Client: My target is the putative Photosystem II 12 kDa extrinsic protein: MAIVVATLLFGLAGQSSAAAAPLQSDSSRAAAKAKSIPPPEERTDVNRASVAELLKIPGMTPSWAGRIVRFRPYRTKQDLLDRGVLPSDFYDRIKDYVIAHREKQ

My starting nanobody is: QVQLVESGGGSVQAGGSLRLSCAASGYTFSDFPTGWFRQAPGKEREGVAALDGFFGKTYYADSVKGRFTVSLDNAKNTVYLQMNSLKPEDTALYYCAALGLYLRNFLSPSIYDYWGQGTQVTVSA

How does it sit?

Consultant: All structures and binding effects here are computed, not measured. With each chain numbered sequentially, the binder's CDR1 places Asp31 against target Ser63, and Phe32 against Ser63, Trp64 and Arg67. In CDR2, Phe54 and Phe55 lie around target Pro87. CDR3 covers the target's Gly84 loop and the helix bearing Arg67, Arg70 and Phe71.

Client: What does F32I+F55K+L101W do?

Consultant: It scores far below the start, with no reliable pose. Besides removing the Phe32 ring, it replaces Phe55, which rests on target Pro87 and Asp89, and enlarges Leu101, which meets target Phe71 and Gly84. Lost packing or crowding could be responsible, but the mutations cannot be separated.

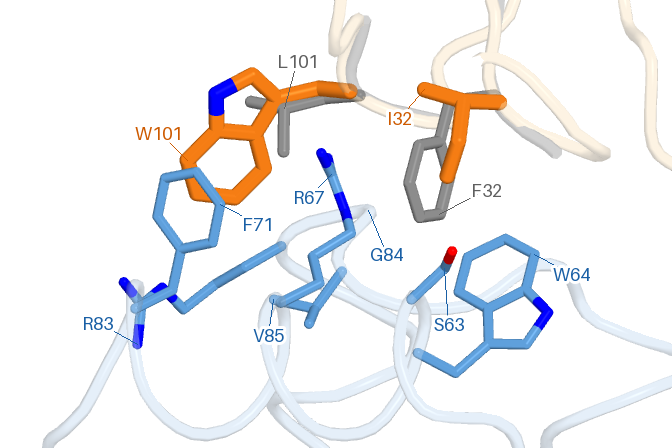
L101W and F32I near target Trp64, Arg67, Phe71 and Gly84, with old side chains gray, new ones orange and target residues blue. These views use one predicted model apiece and draw its polar contacts as dashes; a bond that most other predictions lack is treated as absent in the text.

Client: And Y102Q, in CDR3?

Consultant: This falls far below the start, and its placement is uncertain. Tyr102 lies against target Trp64, Gly84, Leu86 and Pro87, with a backbone-to-backbone hydrogen bond to Gly84. Glutamine could in principle keep that bond, so the missing ring is the likelier problem.

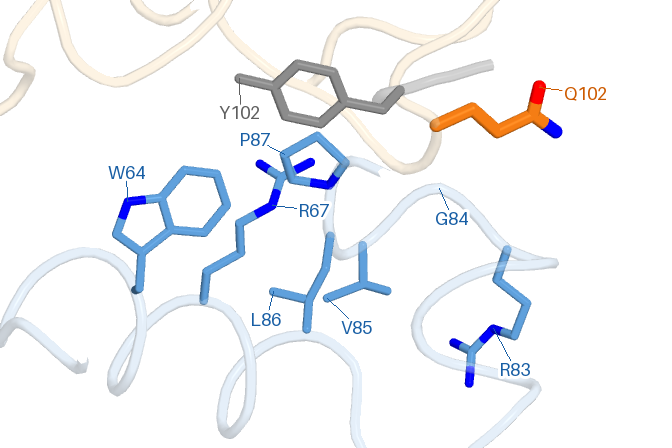
Y102Q overlaid on the earlier pose, beside target Trp64, Gly84, Leu86 and Pro87.

Client: How about F32V+L103V+D113E?

Consultant: It scores far below the start, without a dependable pose. The valines shrink the side chains facing target Trp64 and Gly84, respectively, while glutamate lengthens the one forming a salt bridge with target Arg70. Any of these might matter.

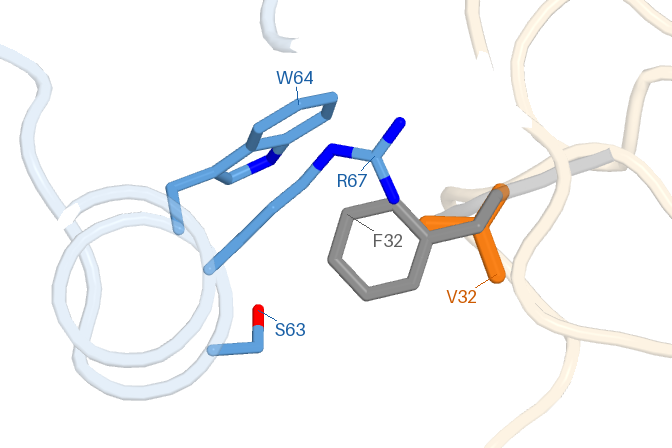
F32V overlaid on the earlier pose, beside target Ser63, Trp64 and Arg67.

Client: What happens with F54I?

Consultant: The design lands far below the start, with no convincing placement. Phe54 nestles against target Trp64, Pro87 and Phe90. Isoleucine is also hydrophobic, so this patch seems to need a flat ring's shape and reach.

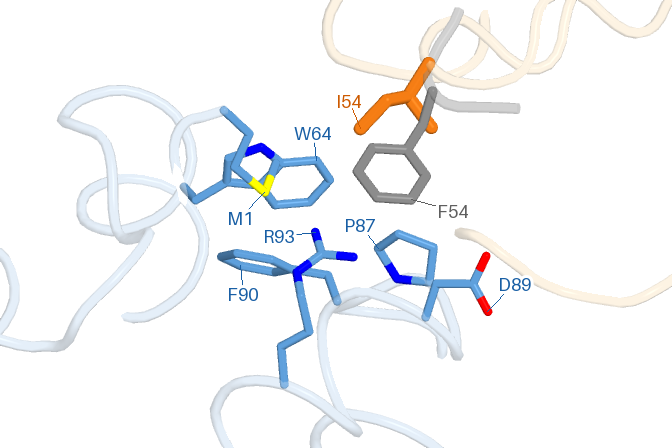
F54I near target Trp64, Pro87 and Phe90.

Client: And F32P?

Consultant: It scores far below the start, leaving the pose unresolved. Proline removes the ring lying on target Ser63, Trp64 and Arg67 and constrains the CDR1 backbone; either could hurt.

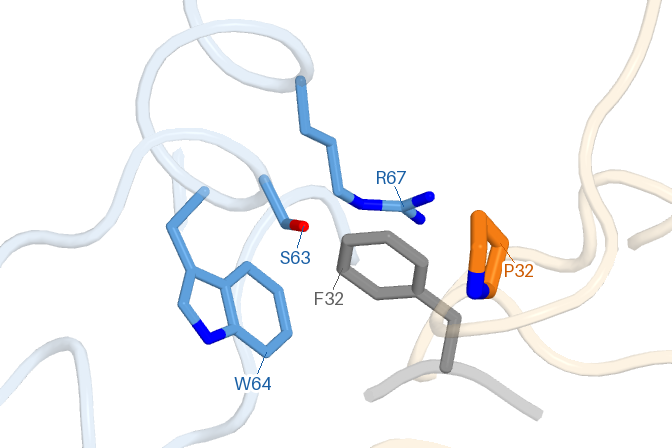
F32P beside target Ser63, Trp64 and Arg67.

Client: What about L103Y?

Consultant: Far below the start, with no trustworthy pose. Leu103 touches only target Gly84. Tyrosine may fit poorly against that loop, but one contact does little to explain such a drop.

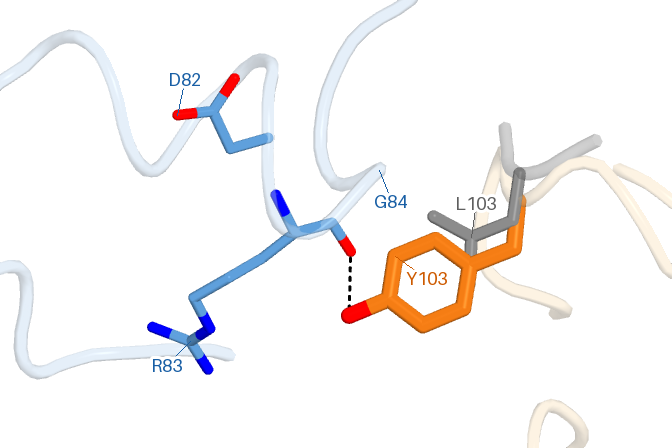
L103Y near target Asp82, Arg83 and Gly84.

Client: How does F54Y fare?

Consultant: It scores above the start and becomes the current lead. The ring stays on target Trp64 and Pro87, and the residue now also meets Asp89 and hydrogen-bonds to Asp89 and Arg93. A hydroxyl can both donate and accept hydrogen bonds, which probably suits this charged rim of a hydrophobic patch.

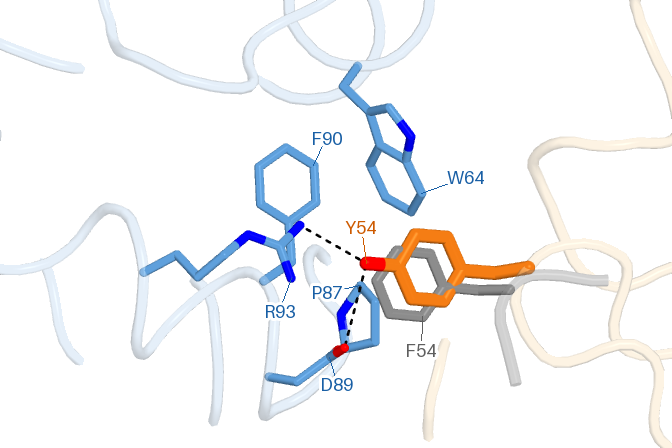
F54Y among target Trp64, Pro87, Asp89, Phe90 and Arg93.

Client: On that design, what does F55L+D113A+Y114F give?

Consultant: It scores above the current lead and replaces it, so these mutations carry forward with F54Y. Leu55 makes no lasting target contact, Ala113 gives up the salt bridge to target Arg70, and Phe114 rests on Arg70 without tyrosine's hydrogen bond. Meanwhile, binder Asp31 gains a hydrogen bond to target Trp64. The loops may settle differently, but the contacts do not clearly explain the gain.

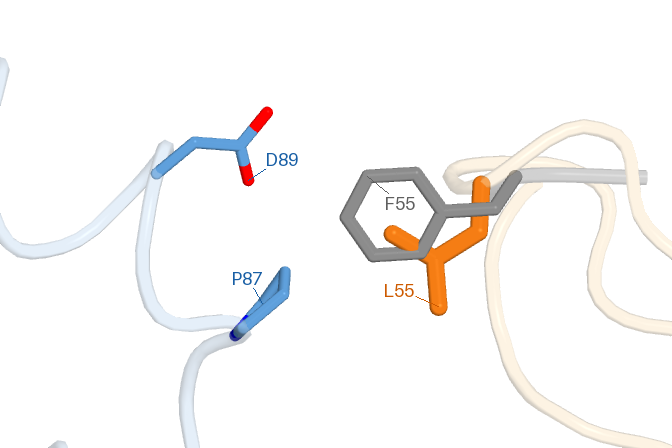
F55L near target Pro87 and Asp89.

Client: What about D31Y+Y54N+L103R?

Consultant: That drops far below the current lead. Tyr31 merely rests on target Ser63, losing aspartate's hydrogen bonds to Ser63 and Trp64. Asn54 keeps Pro87 and a hydrogen bond to Asp89, but loses Trp64, Arg93 and Phe90, whose backbone Tyr54 hydrogen-bonds in the lead. Arg103 only grazes target Asp82, Arg83 and Gly84. The losses plausibly add up.

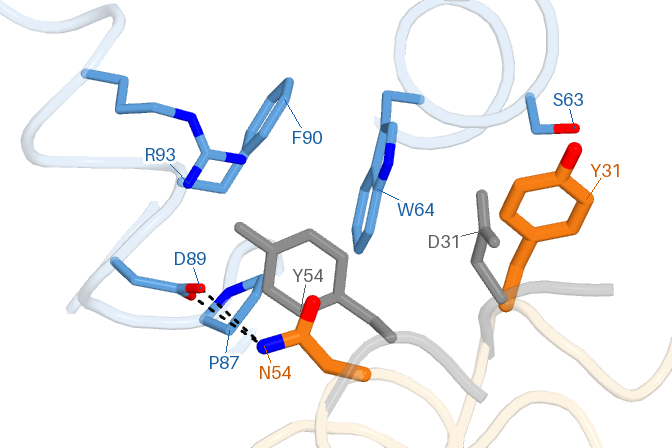
Y54N and D31Y near target Ser63, Trp64, Pro87, Asp89 and Arg93.

Client: And L99R+Y102I+L103V?

Consultant: It scores far below the current lead, with no reliable placement. In the lead, Leu99 lies on target Arg70 and Phe71, so arginine there might meet charge repulsion. The design also loses the Tyr102 ring and shortens Leu103, leaving the cause ambiguous.

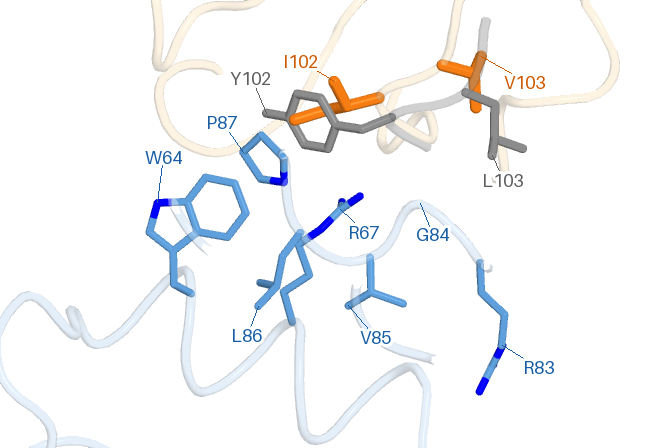
Y102I and L103V overlaid on the earlier pose, near target Trp64, Gly84, Leu86 and Pro87.

Client: How does S30V+Y54M+F114K compare?

Consultant: It comes out far below the current lead. Val30 loses serine's faint touch on target Ser63. Met54 lies on Ser63 and Trp64, without tyrosine's hydrogen bonds, and Lys114 has no stable contact, perhaps repelled by target Arg70. Binder Asp31 and Phe32 also lose Trp64, suggesting a broader shift.

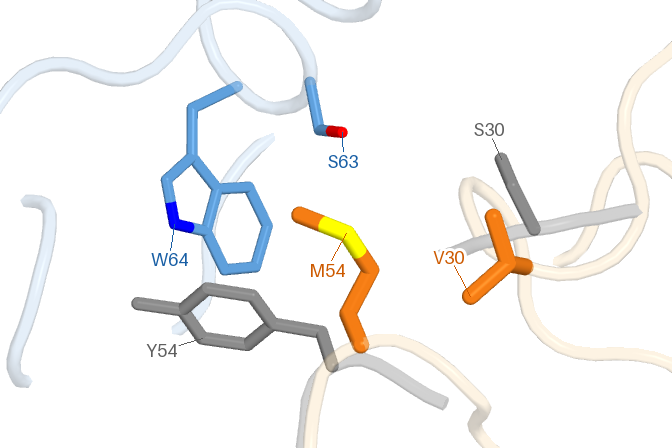
Y54M and S30V near target Ser63 and Trp64, with the old binder overlaid on the new pose.

Client: What does F114W do?

Consultant: It scores below the current lead. Where phenylalanine rests on target Arg70, tryptophan only brushes it, and binder Asp31 loses its hydrogen bond to target Trp64. Aromatic rings often pair well with arginine, but this one may be too bulky to seat properly.

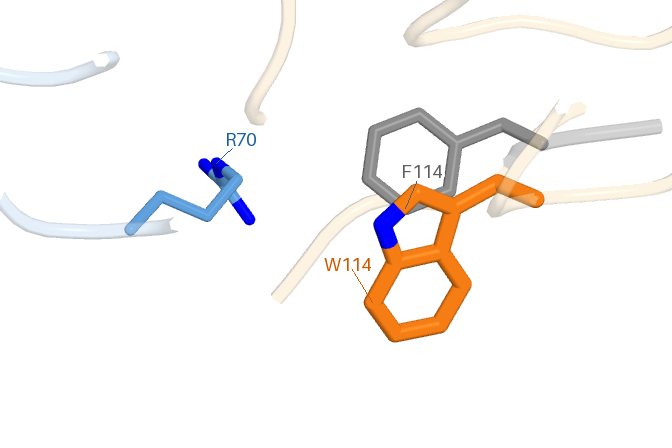
F114W beside target Arg70.

Client: And Y102S?

Consultant: The result is far below the current lead, with an uncertain pose. In the lead, Tyr102 spans target Trp64, Arg67, Gly84, Leu86 and Pro87. Serine offers a hydroxyl but little surface, which again points to the ring's importance.

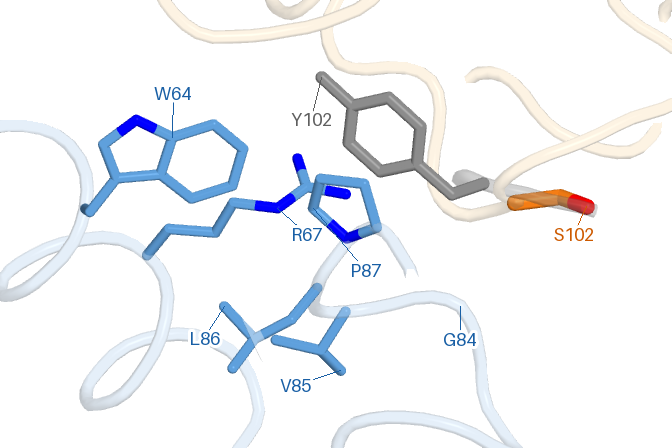
Y102S overlaid on the earlier pose, near target Trp64, Arg67, Leu86 and Pro87.

Client: What about S30T+D31F+L101M?

Consultant: It scores far below the current lead, and no dependable pose emerges. Phe31 cannot make aspartate's side-chain hydrogen bonds, Met101 puts a more flexible chain where leucine meets target Phe71 and Gly84, and Thr30 alters a marginal contact. None can be singled out.

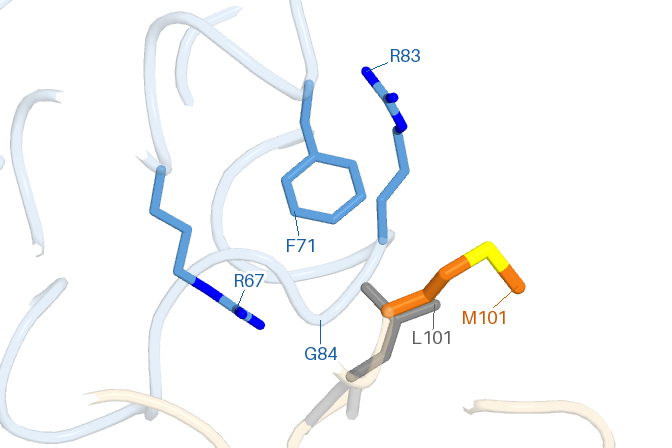
L101M overlaid on the earlier pose, near target Phe71 and Gly84.

Client: And F114Y, restoring the original residue?

Consultant: It scores about level with the current lead, which keeps Phe114. Tyrosine rests on target Arg70 and regains the hydrogen bond, apparently to little benefit. This suggests the earlier gain came from F55L, D113A or both.

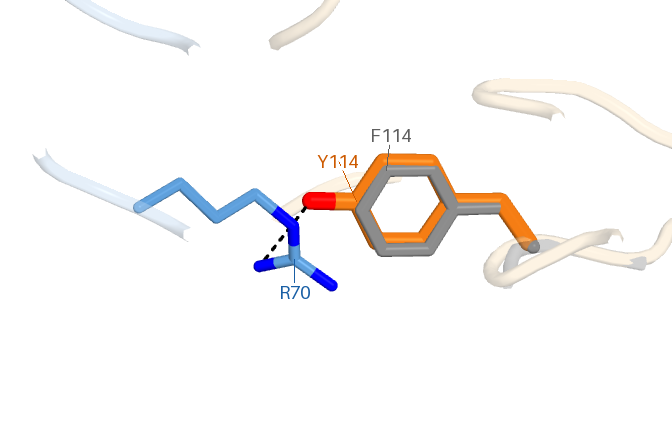
F114Y beside target Arg70.

Client: How does F32T+L103M+F114G do?

Consultant: It falls far below the current lead. Thr32 only skims target Arg67, Met103 trades Gly84 for a glancing contact with Arg83, and Gly114 has no lasting contact. Binder Asp31 also loses its hydrogen bond to target Trp64, and binder Leu99 leaves Phe71. Removing two rings probably contributes, though no mutation is isolated.

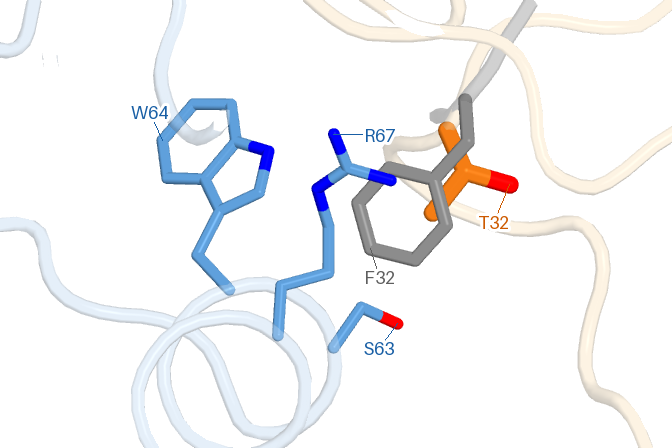
F32T beside target Ser63, Trp64 and Arg67.

Client: Which design is best overall?

Consultant: F54Y+F55L+D113A+Y114F, which scores far above the start, with a moderately confident predicted interface. Its sequence is: QVQLVESGGGSVQAGGSLRLSCAASGYTFSDFPTGWFRQAPGKEREGVAALDGYLGKTYYADSVKGRFTVSLDNAKNTVYLQMNSLKPEDTALYYCAALGLYLRNFLSPSIYAFWGQGTQVTVSA

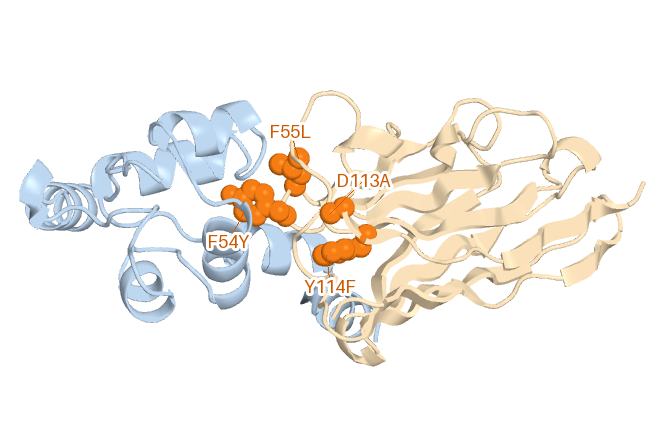
The final complex, with the target pale blue, the binder pale orange and side chains that differ from the start as orange spheres.

Client: So what does this target want from a binder?

Consultant: The predictions favor aromatic rings around target Trp64: binder Phe32, Tyr102 and Tyr54, whose hydroxyl can reach the charged rim at Asp89 and Arg93. Against target Arg70, binder position 114 suits phenylalanine or tyrosine, while the starting salt bridge from 113 appears dispensable, as do the contacts from 55.

They also favor keeping binder Asp31 for hydrogen bonds to target Ser63 and Trp64, and leucines at 99, 101 and 103 across target Phe71 and Gly84, though only Leu103 is changed on its own. The backbones of binder Gly100 and Tyr102 add hydrogen bonds to target Arg67 and Gly84. The changes to avoid are non-aromatic residues at 32, 54 or 102, tyrosine at 103, tryptophan at 114 and, more tentatively, positive charges facing target Arg70.